# An antibody Fv against a Bacteroidota RNA-binding protein

The target is an RNA-binding protein from unclassified Bacteroidota, possibly one domain of it: MRRSNTQPISAILKLVFSDLNIEKKLKEVELMNSWEEVTGKFIAAKTKNMYIKNKVLYVSIESSVMRNELILLREGLINRLNEKCGQEVITGIVIR

The starting Fv, numbered sequentially along each chain: VH: EVQLVESGGSVVQPGRALRLSCAASGITLSDYHMYWVRQAPGKGLEWLGVIYSGSGETYYADSVKGRFTISRDNSKNTLYLQMNSLRIEDTAVYYCAKAMYGIGDLSNYESVWGQGTTVTVSS VL: QSVLTQPRSVSGSPGQSVTISCTGTSSDVEDLDFVSWYQQHPGKAPKFMIYDVSKRASGVPDRFSGSKSGNTASLIISGLQAEDEADYYCSSLDDDFVEVFGGGTQLTVL

A model of the two together, with the target as the first chain:
Amino acid sequence: MRRSNTQPISAILKLVFSDLNIEKKLKEVELMNSWEEVTGKFIAAKTKNMYIKNKVLYVSIESSVMRNELILLREGLINRLNEKCGQEVITGIVIR
Amino acid sequence: EVQLVESGGSVVQPGRALRLSCAASGITLSDYHMYWVRQAPGKGLEWLGVIYSGSGETYYADSVKGRFTISRDNSKNTLYLQMNSLRIEDTAVYYCAKAMYGIGDLSNYESVWGQGTTVTVSS
Amino acid sequence: QSVLTQPRSVSGSPGQSVTISCTGTSSDVEDLDFVSWYQQHPGKAPKFMIYDVSKRASGVPDRFSGSKSGNTASLIISGLQAEDEADYYCSSLDDDFVEVFGGGTQLTVL
Repeated sequence: MRRSNTQPISAILKLVFSDLNIEKKLKEVELMNSWEEVTGKFIAAKTKNMYIKNKVLYVSIESSVMRNELILLREGLINRLNEKCGQEVITGIVIR
Repeated sequence: EVQLVESGGSVVQPGRALRLSCAASGITLSDYHMYWVRQAPGKGLEWLGVIYSGSGETYYADSVKGRFTISRDNSKNTLYLQMNSLRIEDTAVYYCAKAMYGIGDLSNYESVWGQGTTVTVSS
Repeated sequence: QSVLTQPRSVSGSPGQSVTISCTGTSSDVEDLDFVSWYQQHPGKAPKFMIYDVSKRASGVPDRFSGSKSGNTASLIISGLQAEDEADYYCSSLDDDFVEVFGGGTQLTVL
């Protein structure tokens, strides 16, 4: 056997981290795809530039009325979006 | 079953004030955007204004801005339209309505209307 | 003034189909994605029939359908019945939740 134990252990750890990162990204996509189901077709059609960074969902909405209403509902939106994913994917929403 | 019942419509002289009420059942009013809409005899529907579910802020059509005020009393589950400086052209059937698109109830997008109350402004 | 234009009246015979049009200006309604339709019988409140162009409200028969093409939305009523005789209003919704109504169309069933 010409392989070292350090090399096989390192390869296993990288594979585990890769699988966990893929699963994280898939759950983030699932959460973002749930936006329309949670907010309805009208708000979803007016939502731009949606992404997740550091467990925070960022959305852009041009209407200040619509932003102000969504800001008041942030905690409920977080709970329902995470519920659709079956786990805590996000801990906050920034509406700008 | 969601029901909206308007009341307070009467015959009044120009320049007078009148307050309309809209009693709601089957919903909590503060969870929804609520409208007032009127229909003059033989005419179409005219949107008058909204009270927003979250903020409770109001927005009005130009035709009534400054004269009409929308408010709600959450303890009575009742929406109000205060109409000041009434004019002959304010003669109409007045409806309250639950708006179809809001962020307070994502499972029900349906608009629901009351049966209306009639305001007649005449000398 | 309404930014949504409807014909003043349309008519049809029982069992036929009619189409009621709703044409927007280009100001705030680019493609009319959030058009609704209301039915109003004489002396009654408007009844919510169609939303999001083509979705039927609860309890609305499938002979009522909606579509759009360009800047025109359409309400299509197939299999006309006498009780379909009413006024029909289209509406659109802007970003501030303001609903704009068309002028209404009187449907007569001959």

The structures and binding effects described here, however plausible, are only predictions and have not been measured.

## CDR-H3 and the loops around it

The first candidate combines VH Leu106 to Gln with VL Phe34 to Arg. The leucine rests against target Val38, Thr39 and Arg80, the phenylalanine against target Lys41, Phe42 and Ala45. With these mutations, affinity will probably fall sharply relative to the parent sequence, here the starting design. No reliable complex emerges. Both sites lose a hydrophobic side chain, and the arginine may repel target Lys41.

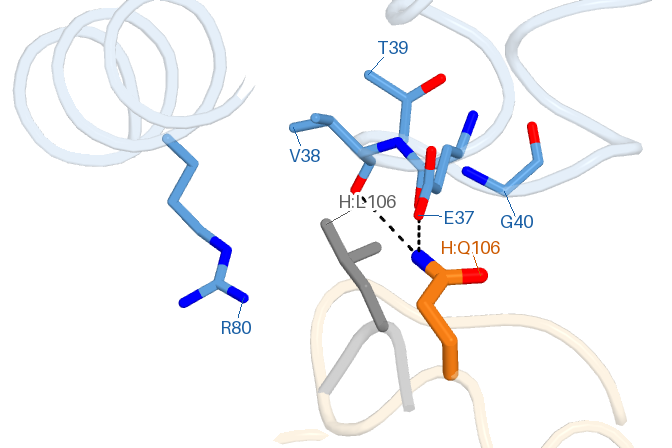
VH Leu106 to Gln near target Val38, Thr39 and Arg80, with the old side chain gray, the new one orange and the target blue. Throughout, dashed lines are the polar contacts of just the one model drawn; the text follows the consensus of the predictions, so the two can differ.

Next, VH Leu106 to Gly accompanies VH Gly54 to Asp in CDR-H2, where the glycine backbone hydrogen-bonds to target Glu69. This variant is dropped, as it is predicted to bind far worse. Its placement is uncertain, but removing the leucine's packing and putting an acid beside target Glu69 could both be costly.

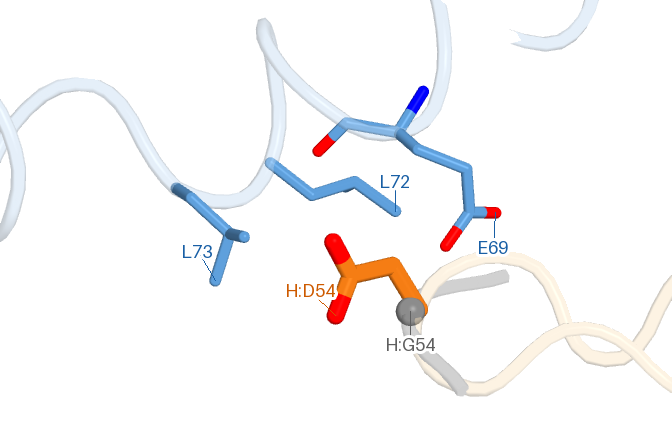
VH Gly54 to Asp, overlaid on the earlier pose, with target Glu69, Leu72 and Leu73.

The same two contact sites now receive VH Gly54 to Glu and VH Leu106 to Asn. According to the structural model, binding decreases greatly. Again there is no dependable pose. Charge repulsion and lost hydrophobic contact remain plausible, though neither is tested alone.

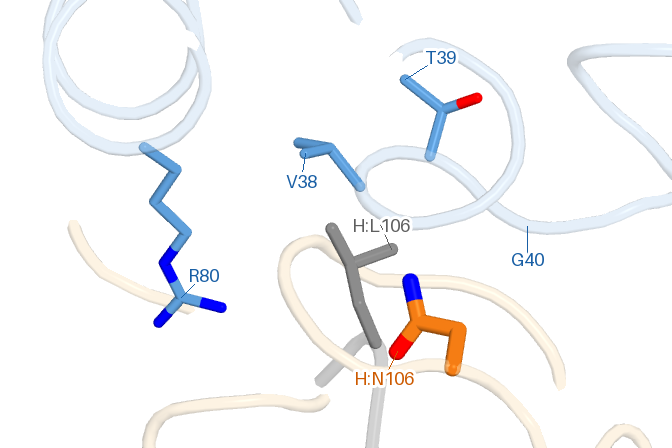
VH Leu106 to Asn, with target Val38, Thr39, Gly40 and Arg80.

VH Gly54 to Lys comes with VL Asp95 to His. In CDR-L3, the aspartate forms a salt bridge with target Lys46 and a backbone hydrogen bond to target Ser63. In predicted binding, this is a long step backward from the parent sequence. The model cannot settle on a complex. Histidine cannot reproduce the salt bridge, and lysine's opposite charge to target Glu69 is not enough to save the pair.

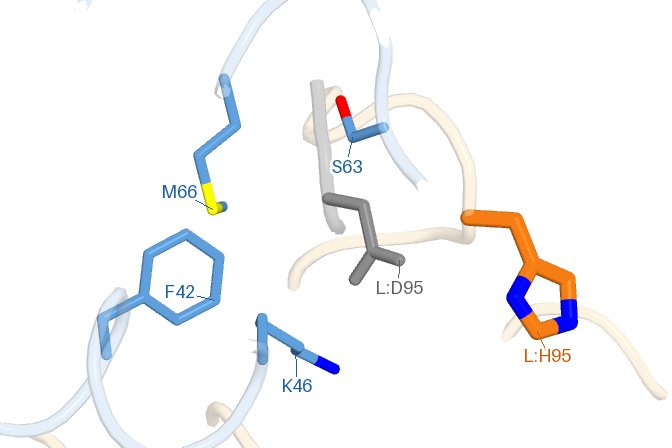
VL Asp95 to His, overlaid on the earlier pose, with target Phe42, Lys46, Ser63 and Met66.

Within CDR-H3, the next candidate makes VH Ile103 to Lys and VH Tyr109 to Glu. The isoleucine lies against target Ile43, Glu69 and Leu73, while the tyrosine has no lasting contact. Computed affinity is far lower than the parent sequence's. No pose can be trusted. Burying a charge between hydrophobic residues may be responsible, although the tyrosine could also support the loop.

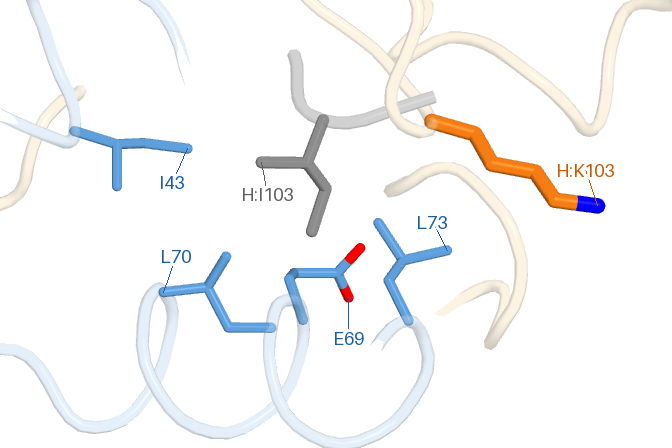
VH Ile103 to Lys, overlaid on the earlier pose, with target Ile43, Glu69, Leu70 and Leu73.

VH Gly54 to Leu is paired with VH Asp105 to Leu. The glycine offers only its backbone bond to target Glu69, and the aspartate makes no consistent contact. The variant's predicted affinity increases, and it becomes the parent sequence. VH Leu54 keeps the bond and lies against target Glu69, Leu72 and Leu73, while VH Leu105 grazes target Val38. VH Ser53 also gains a backbone bond to target Glu69. The neighboring target leucines may explain why a hydrophobic residue suits VH 54 when charged ones apparently do not, but either mutation could contribute.

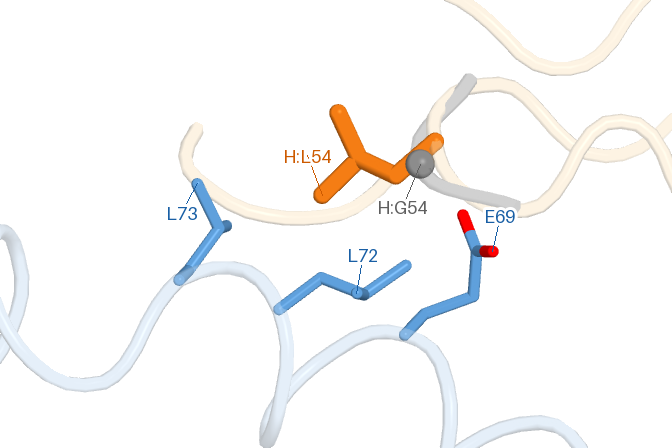
VH Gly54 to Leu, with target Glu69, Leu72 and Leu73.

## Around target Glu69

VH His33 to Phe and VH Ser53 to Ala both alter neighbors of target Glu69: the histidine packs against it, and the serine bonds to it through backbone and side chain. With this pair, affinity will probably stay put, so the parent sequence stands. The phenylalanine preserves the packing, but the alanine hardly reaches the glutamate. VH Leu54 loses its packing there too, and VL Asp96 its bond to target Ser63. VL Asp95 no longer sits close to the like-charged target Glu62, which may offset these losses.

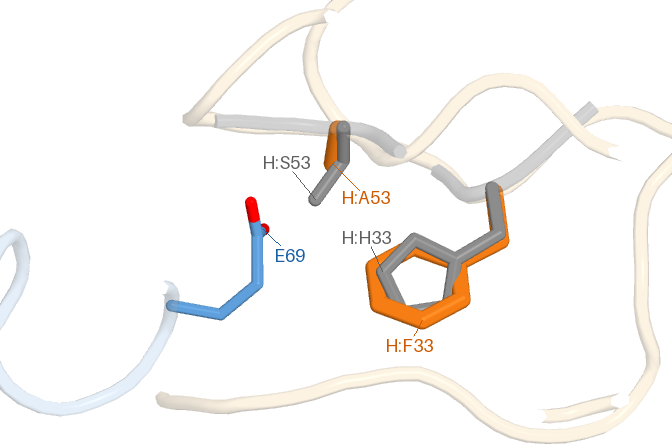
VH His33 to Phe and VH Ser53 to Ala, with target Glu69.

VH Tyr52 to Lys replaces a ring resting on target Val65 and Glu69, while VH Ser53 to Thr adds a methyl group to the hydrogen-bonding serine. The candidate is set aside, with much weaker binding predicted. It yields no convincing complex. Lysine is probably a poor substitute for the ring's flat surface, and threonine could crowd the loop.

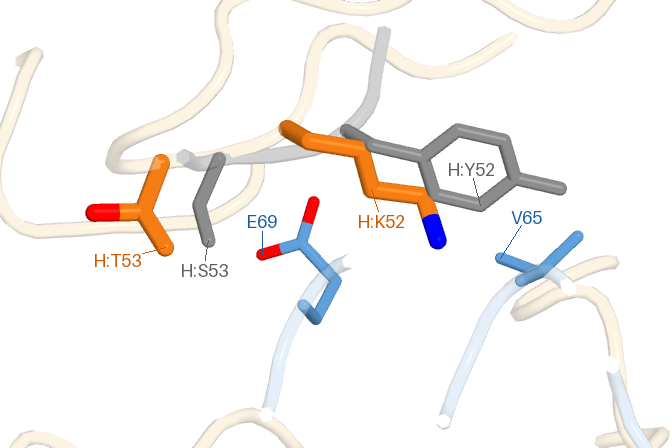
VH Tyr52 to Lys and VH Ser53 to Thr, with target Val65 and Glu69.

The next mutations are VH Ile103 to Leu and VL Asp52 to Glu. The isoleucine currently contacts target Ile43, Glu69, Leu70 and Leu73, and the aspartate just brushes target Lys41. The model leaves binding essentially unaffected, and neither mutation is kept. The leucine retains all but the Ile43 contact, and the longer glutamate settles against target Lys41. VH Ser53's backbone bond and VH Leu54's packing at target Glu69 disappear, so small gains and losses may cancel.

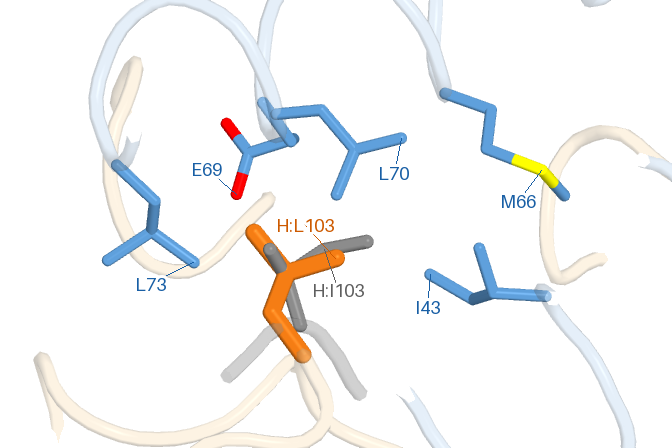
VH Ile103 to Leu, with target Ile43, Met66, Glu69, Leu70 and Leu73.

VH Ser53 to Ala returns, now with VH Ser55 to Thr. Each serine bonds to target Glu69 through both backbone and side chain. In predicted binding, this improves on the parent sequence, and both mutations carry forward. VH Ala53 keeps the backbone bond. VH Thr55 keeps both bonds and adds packing against target Asn68, Glu69 and Leu72. Its extra methyl group is a plausible source of the gain, though threonine is not tested alone.

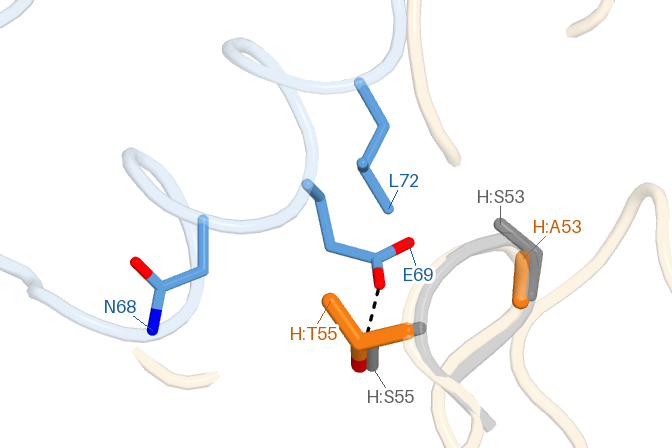
VH Ser55 to Thr and VH Ser53 to Ala, with target Asn68, Glu69 and Leu72.

VH Ile103 to Val shortens a side chain now touching target Glu69, Leu70 and Leu73, and VL Asp94 to Thr changes one that skims target Phe42. Computed affinity is similar, and the parent sequence stays. Valine gives up only the Leu70 contact, and threonine remains peripheral. VH 103 seems to need aliphatic character more than an exact shape.

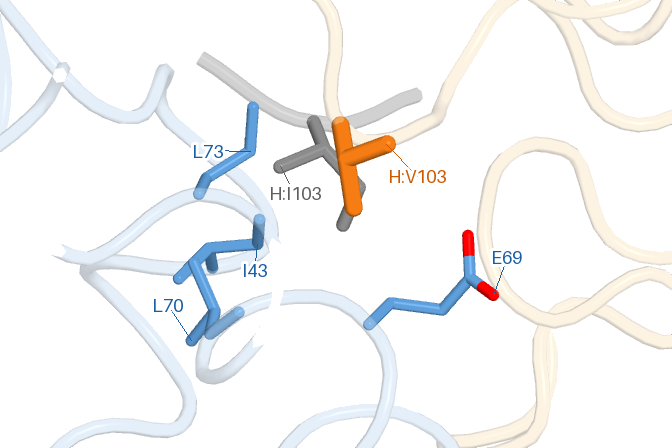
VH Ile103 to Val, with target Ile43, Glu69, Leu70 and Leu73.

## The light-chain face and the heavy-chain loops

VH His33 to Asn removes a ring that meets target Glu69, and VL Asp52 to Phe replaces the acid at the edge of target Lys41. The variant's predicted affinity drops steeply. With no credible pose, the cause is uncertain. VH 33 may need a ring, since phenylalanine is tolerated there, and VL 52 may prefer an acid near the lysine.

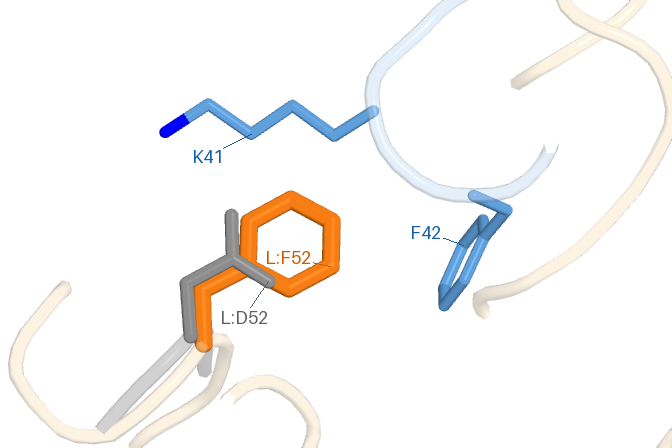
VL Asp52 to Phe, with target Lys41 and Phe42.

Next come VH Thr55 to Glu and VH Leu105 to Thr. The threonine bonds to target Glu69 and packs against it, Asn68 and Leu72. The leucine now shares a backbone-to-backbone bond with target Val38 and leans on target Arg80. With both changed, affinity will probably decrease greatly. VH Glu55 touches only target Leu72, and VH Thr105 makes just glancing contact with its former partners. VH Leu54 also loses its hold on target Glu69, suggesting that the added acid repels the glutamate.

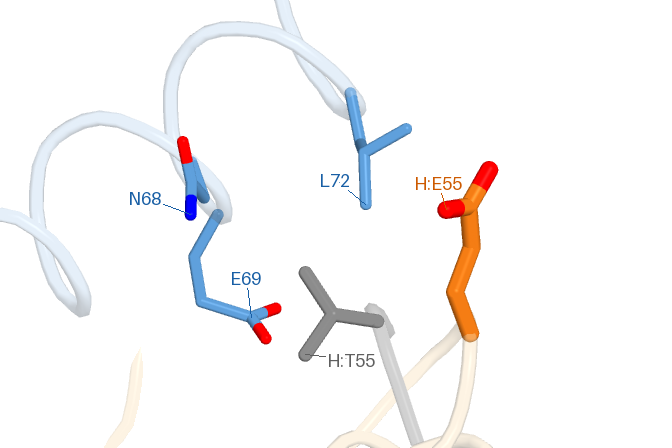
VH Thr55 to Glu, with target Asn68, Glu69 and Leu72.

VL Phe34 to Ala and VL Phe97 to Thr replace two rings that contact target Phe42. The first also meets target Lys41 and Ala45, the second target Met66. This candidate is discarded, being predicted to bind far worse. No well-defined complex forms, probably because the small replacements cannot cover the target's aromatic ring.

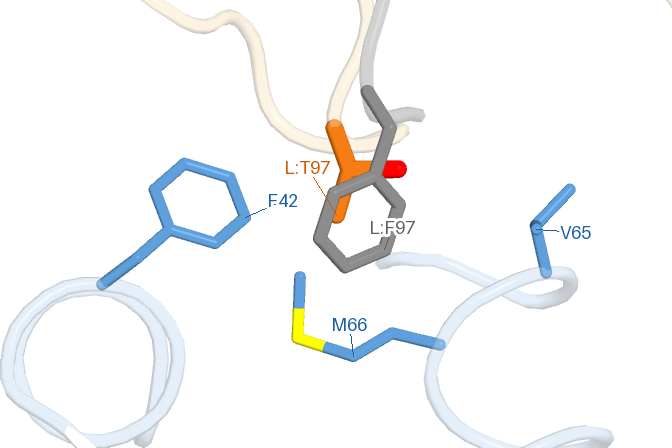
VL Phe97 to Thr, with target Phe42, Val65 and Met66.

VH Tyr52 to Leu, at the contact with target Val65, joins VH Thr55 to Glu, at the hydrogen bonds to target Glu69. According to the model, binding weakens severely. The pose is unresolved. The glutamate could again be repelled, so this says little about leucine itself.

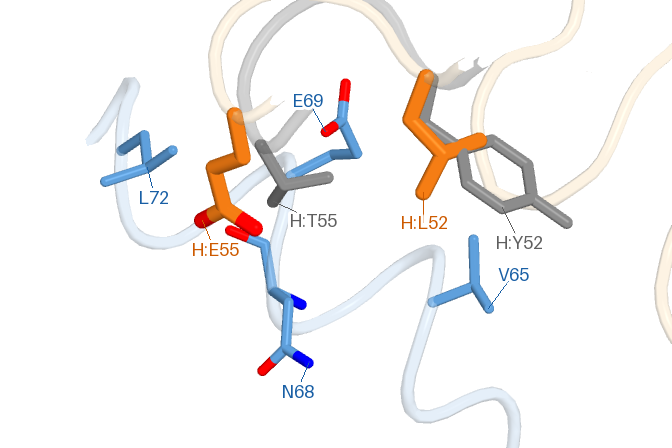
VH Thr55 to Glu and VH Tyr52 to Leu, overlaid on the earlier pose, with target Val65, Asn68, Glu69 and Leu72.

## CDR-H1 and CDR-H3

VH His33 to Asn, at the contact with target Glu69, is now paired with VH Leu105 to Asp, restoring the starting residue beside target Val38 and Arg80. In predicted binding, this is a step back from the parent sequence. The asparagine scarcely touches target Glu69, and the aspartate has no stable contact, even with the arginine. Both losses probably contribute.

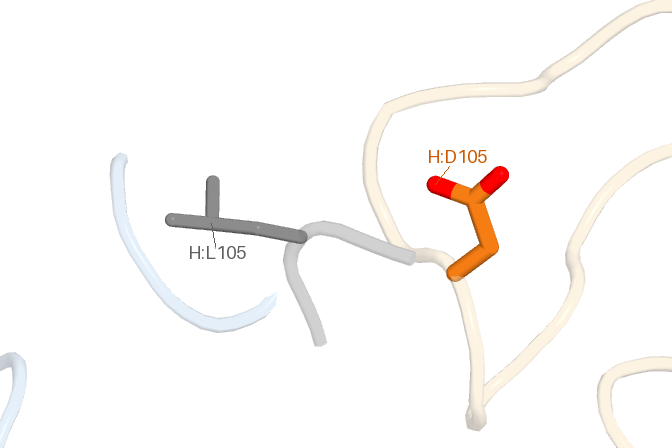
VH Leu105 to Asp, with the old binder overlaid on the new pose and no target residue close enough to draw.

VH Met100 to Pro and VH Gly102 to Ser change a methionine with no persistent contact and a glycine that lightly touches target Ile43. Computed affinity is higher than the parent sequence's, and both mutations are kept. Neither new residue holds a contact with the target, so their contacts do not explain the gain. Both restrict backbone freedom and might steady CDR-H3.

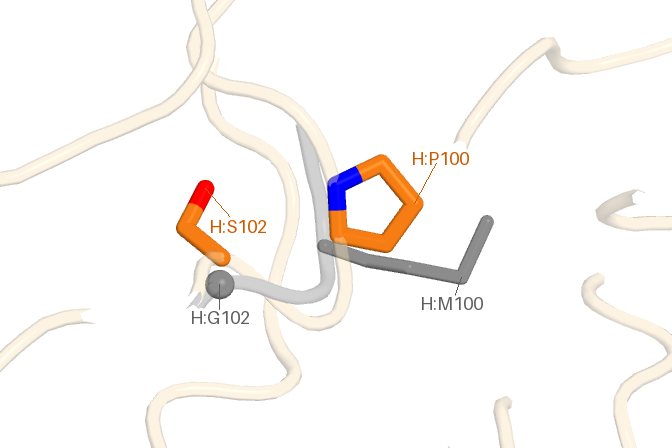
VH Gly102 to Ser and VH Met100 to Pro, with no target residue close enough to draw.

## The whole interface

This last candidate is the best overall and is predicted to bind far better than the start. Its confidently modelled complex carries VH Ala53, Leu54, Thr55, Pro100, Ser102 and Leu105, with VL unchanged.

Its sequence is: VH: EVQLVESGGSVVQPGRALRLSCAASGITLSDYHMYWVRQAPGKGLEWLGVIYALTGETYYADSVKGRFTISRDNSKNTLYLQMNSLRIEDTAVYYCAKAPYSIGLLSNYESVWGQGTTVTVSS VL: QSVLTQPRSVSGSPGQSVTISCTGTSSDVEDLDFVSWYQQHPGKAPKFMIYDVSKRASGVPDRFSGSKSGNTASLIISGLQAEDEADYYCSSLDDDFVEVFGGGTQLTVL

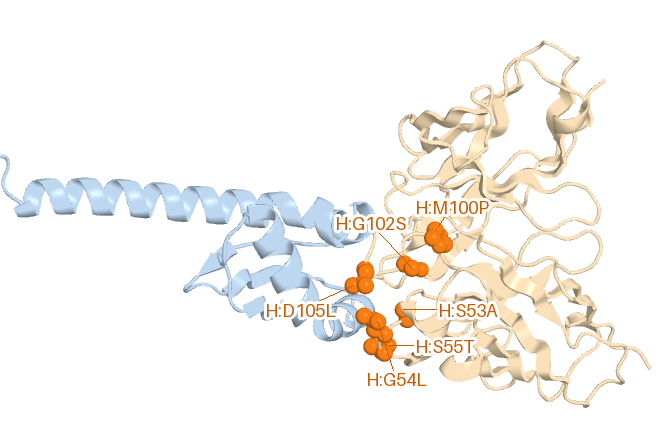
The final complex, with the target pale blue, the binder pale orange and side chains that differ from the start as orange spheres.

The predictions favor surrounding target Glu69 with backbone hydrogen bonds, a small hydroxyl-bearing residue at VH 55 and a ring at VH 33. The nearby target Leu72 and Leu73 suit aliphatic side chains at VH 54 and 103. Target Phe42 is covered by VH Tyr101 and VL Phe34, Leu93 and Phe97, and target Val65 by VH Tyr52. VL Asp95 supplies the acid for target Lys46, and VL Asp96 bonds to target Ser63.

In CDR-H3, the predictions also favor VH Leu105, whose backbone ends up bonded to target Arg80, and the Pro100 and Ser102 pair. VH Tyr109 now reaches target Gly40 and Lys41. VH Leu106 is no longer a main contact, but every candidate replacing it fares poorly.

They disfavor charges at VH 54 and 103, an acid at VH 55, and small or charged replacements for the light-chain rings. Because every candidate changes two residues, each single-position preference remains an inference.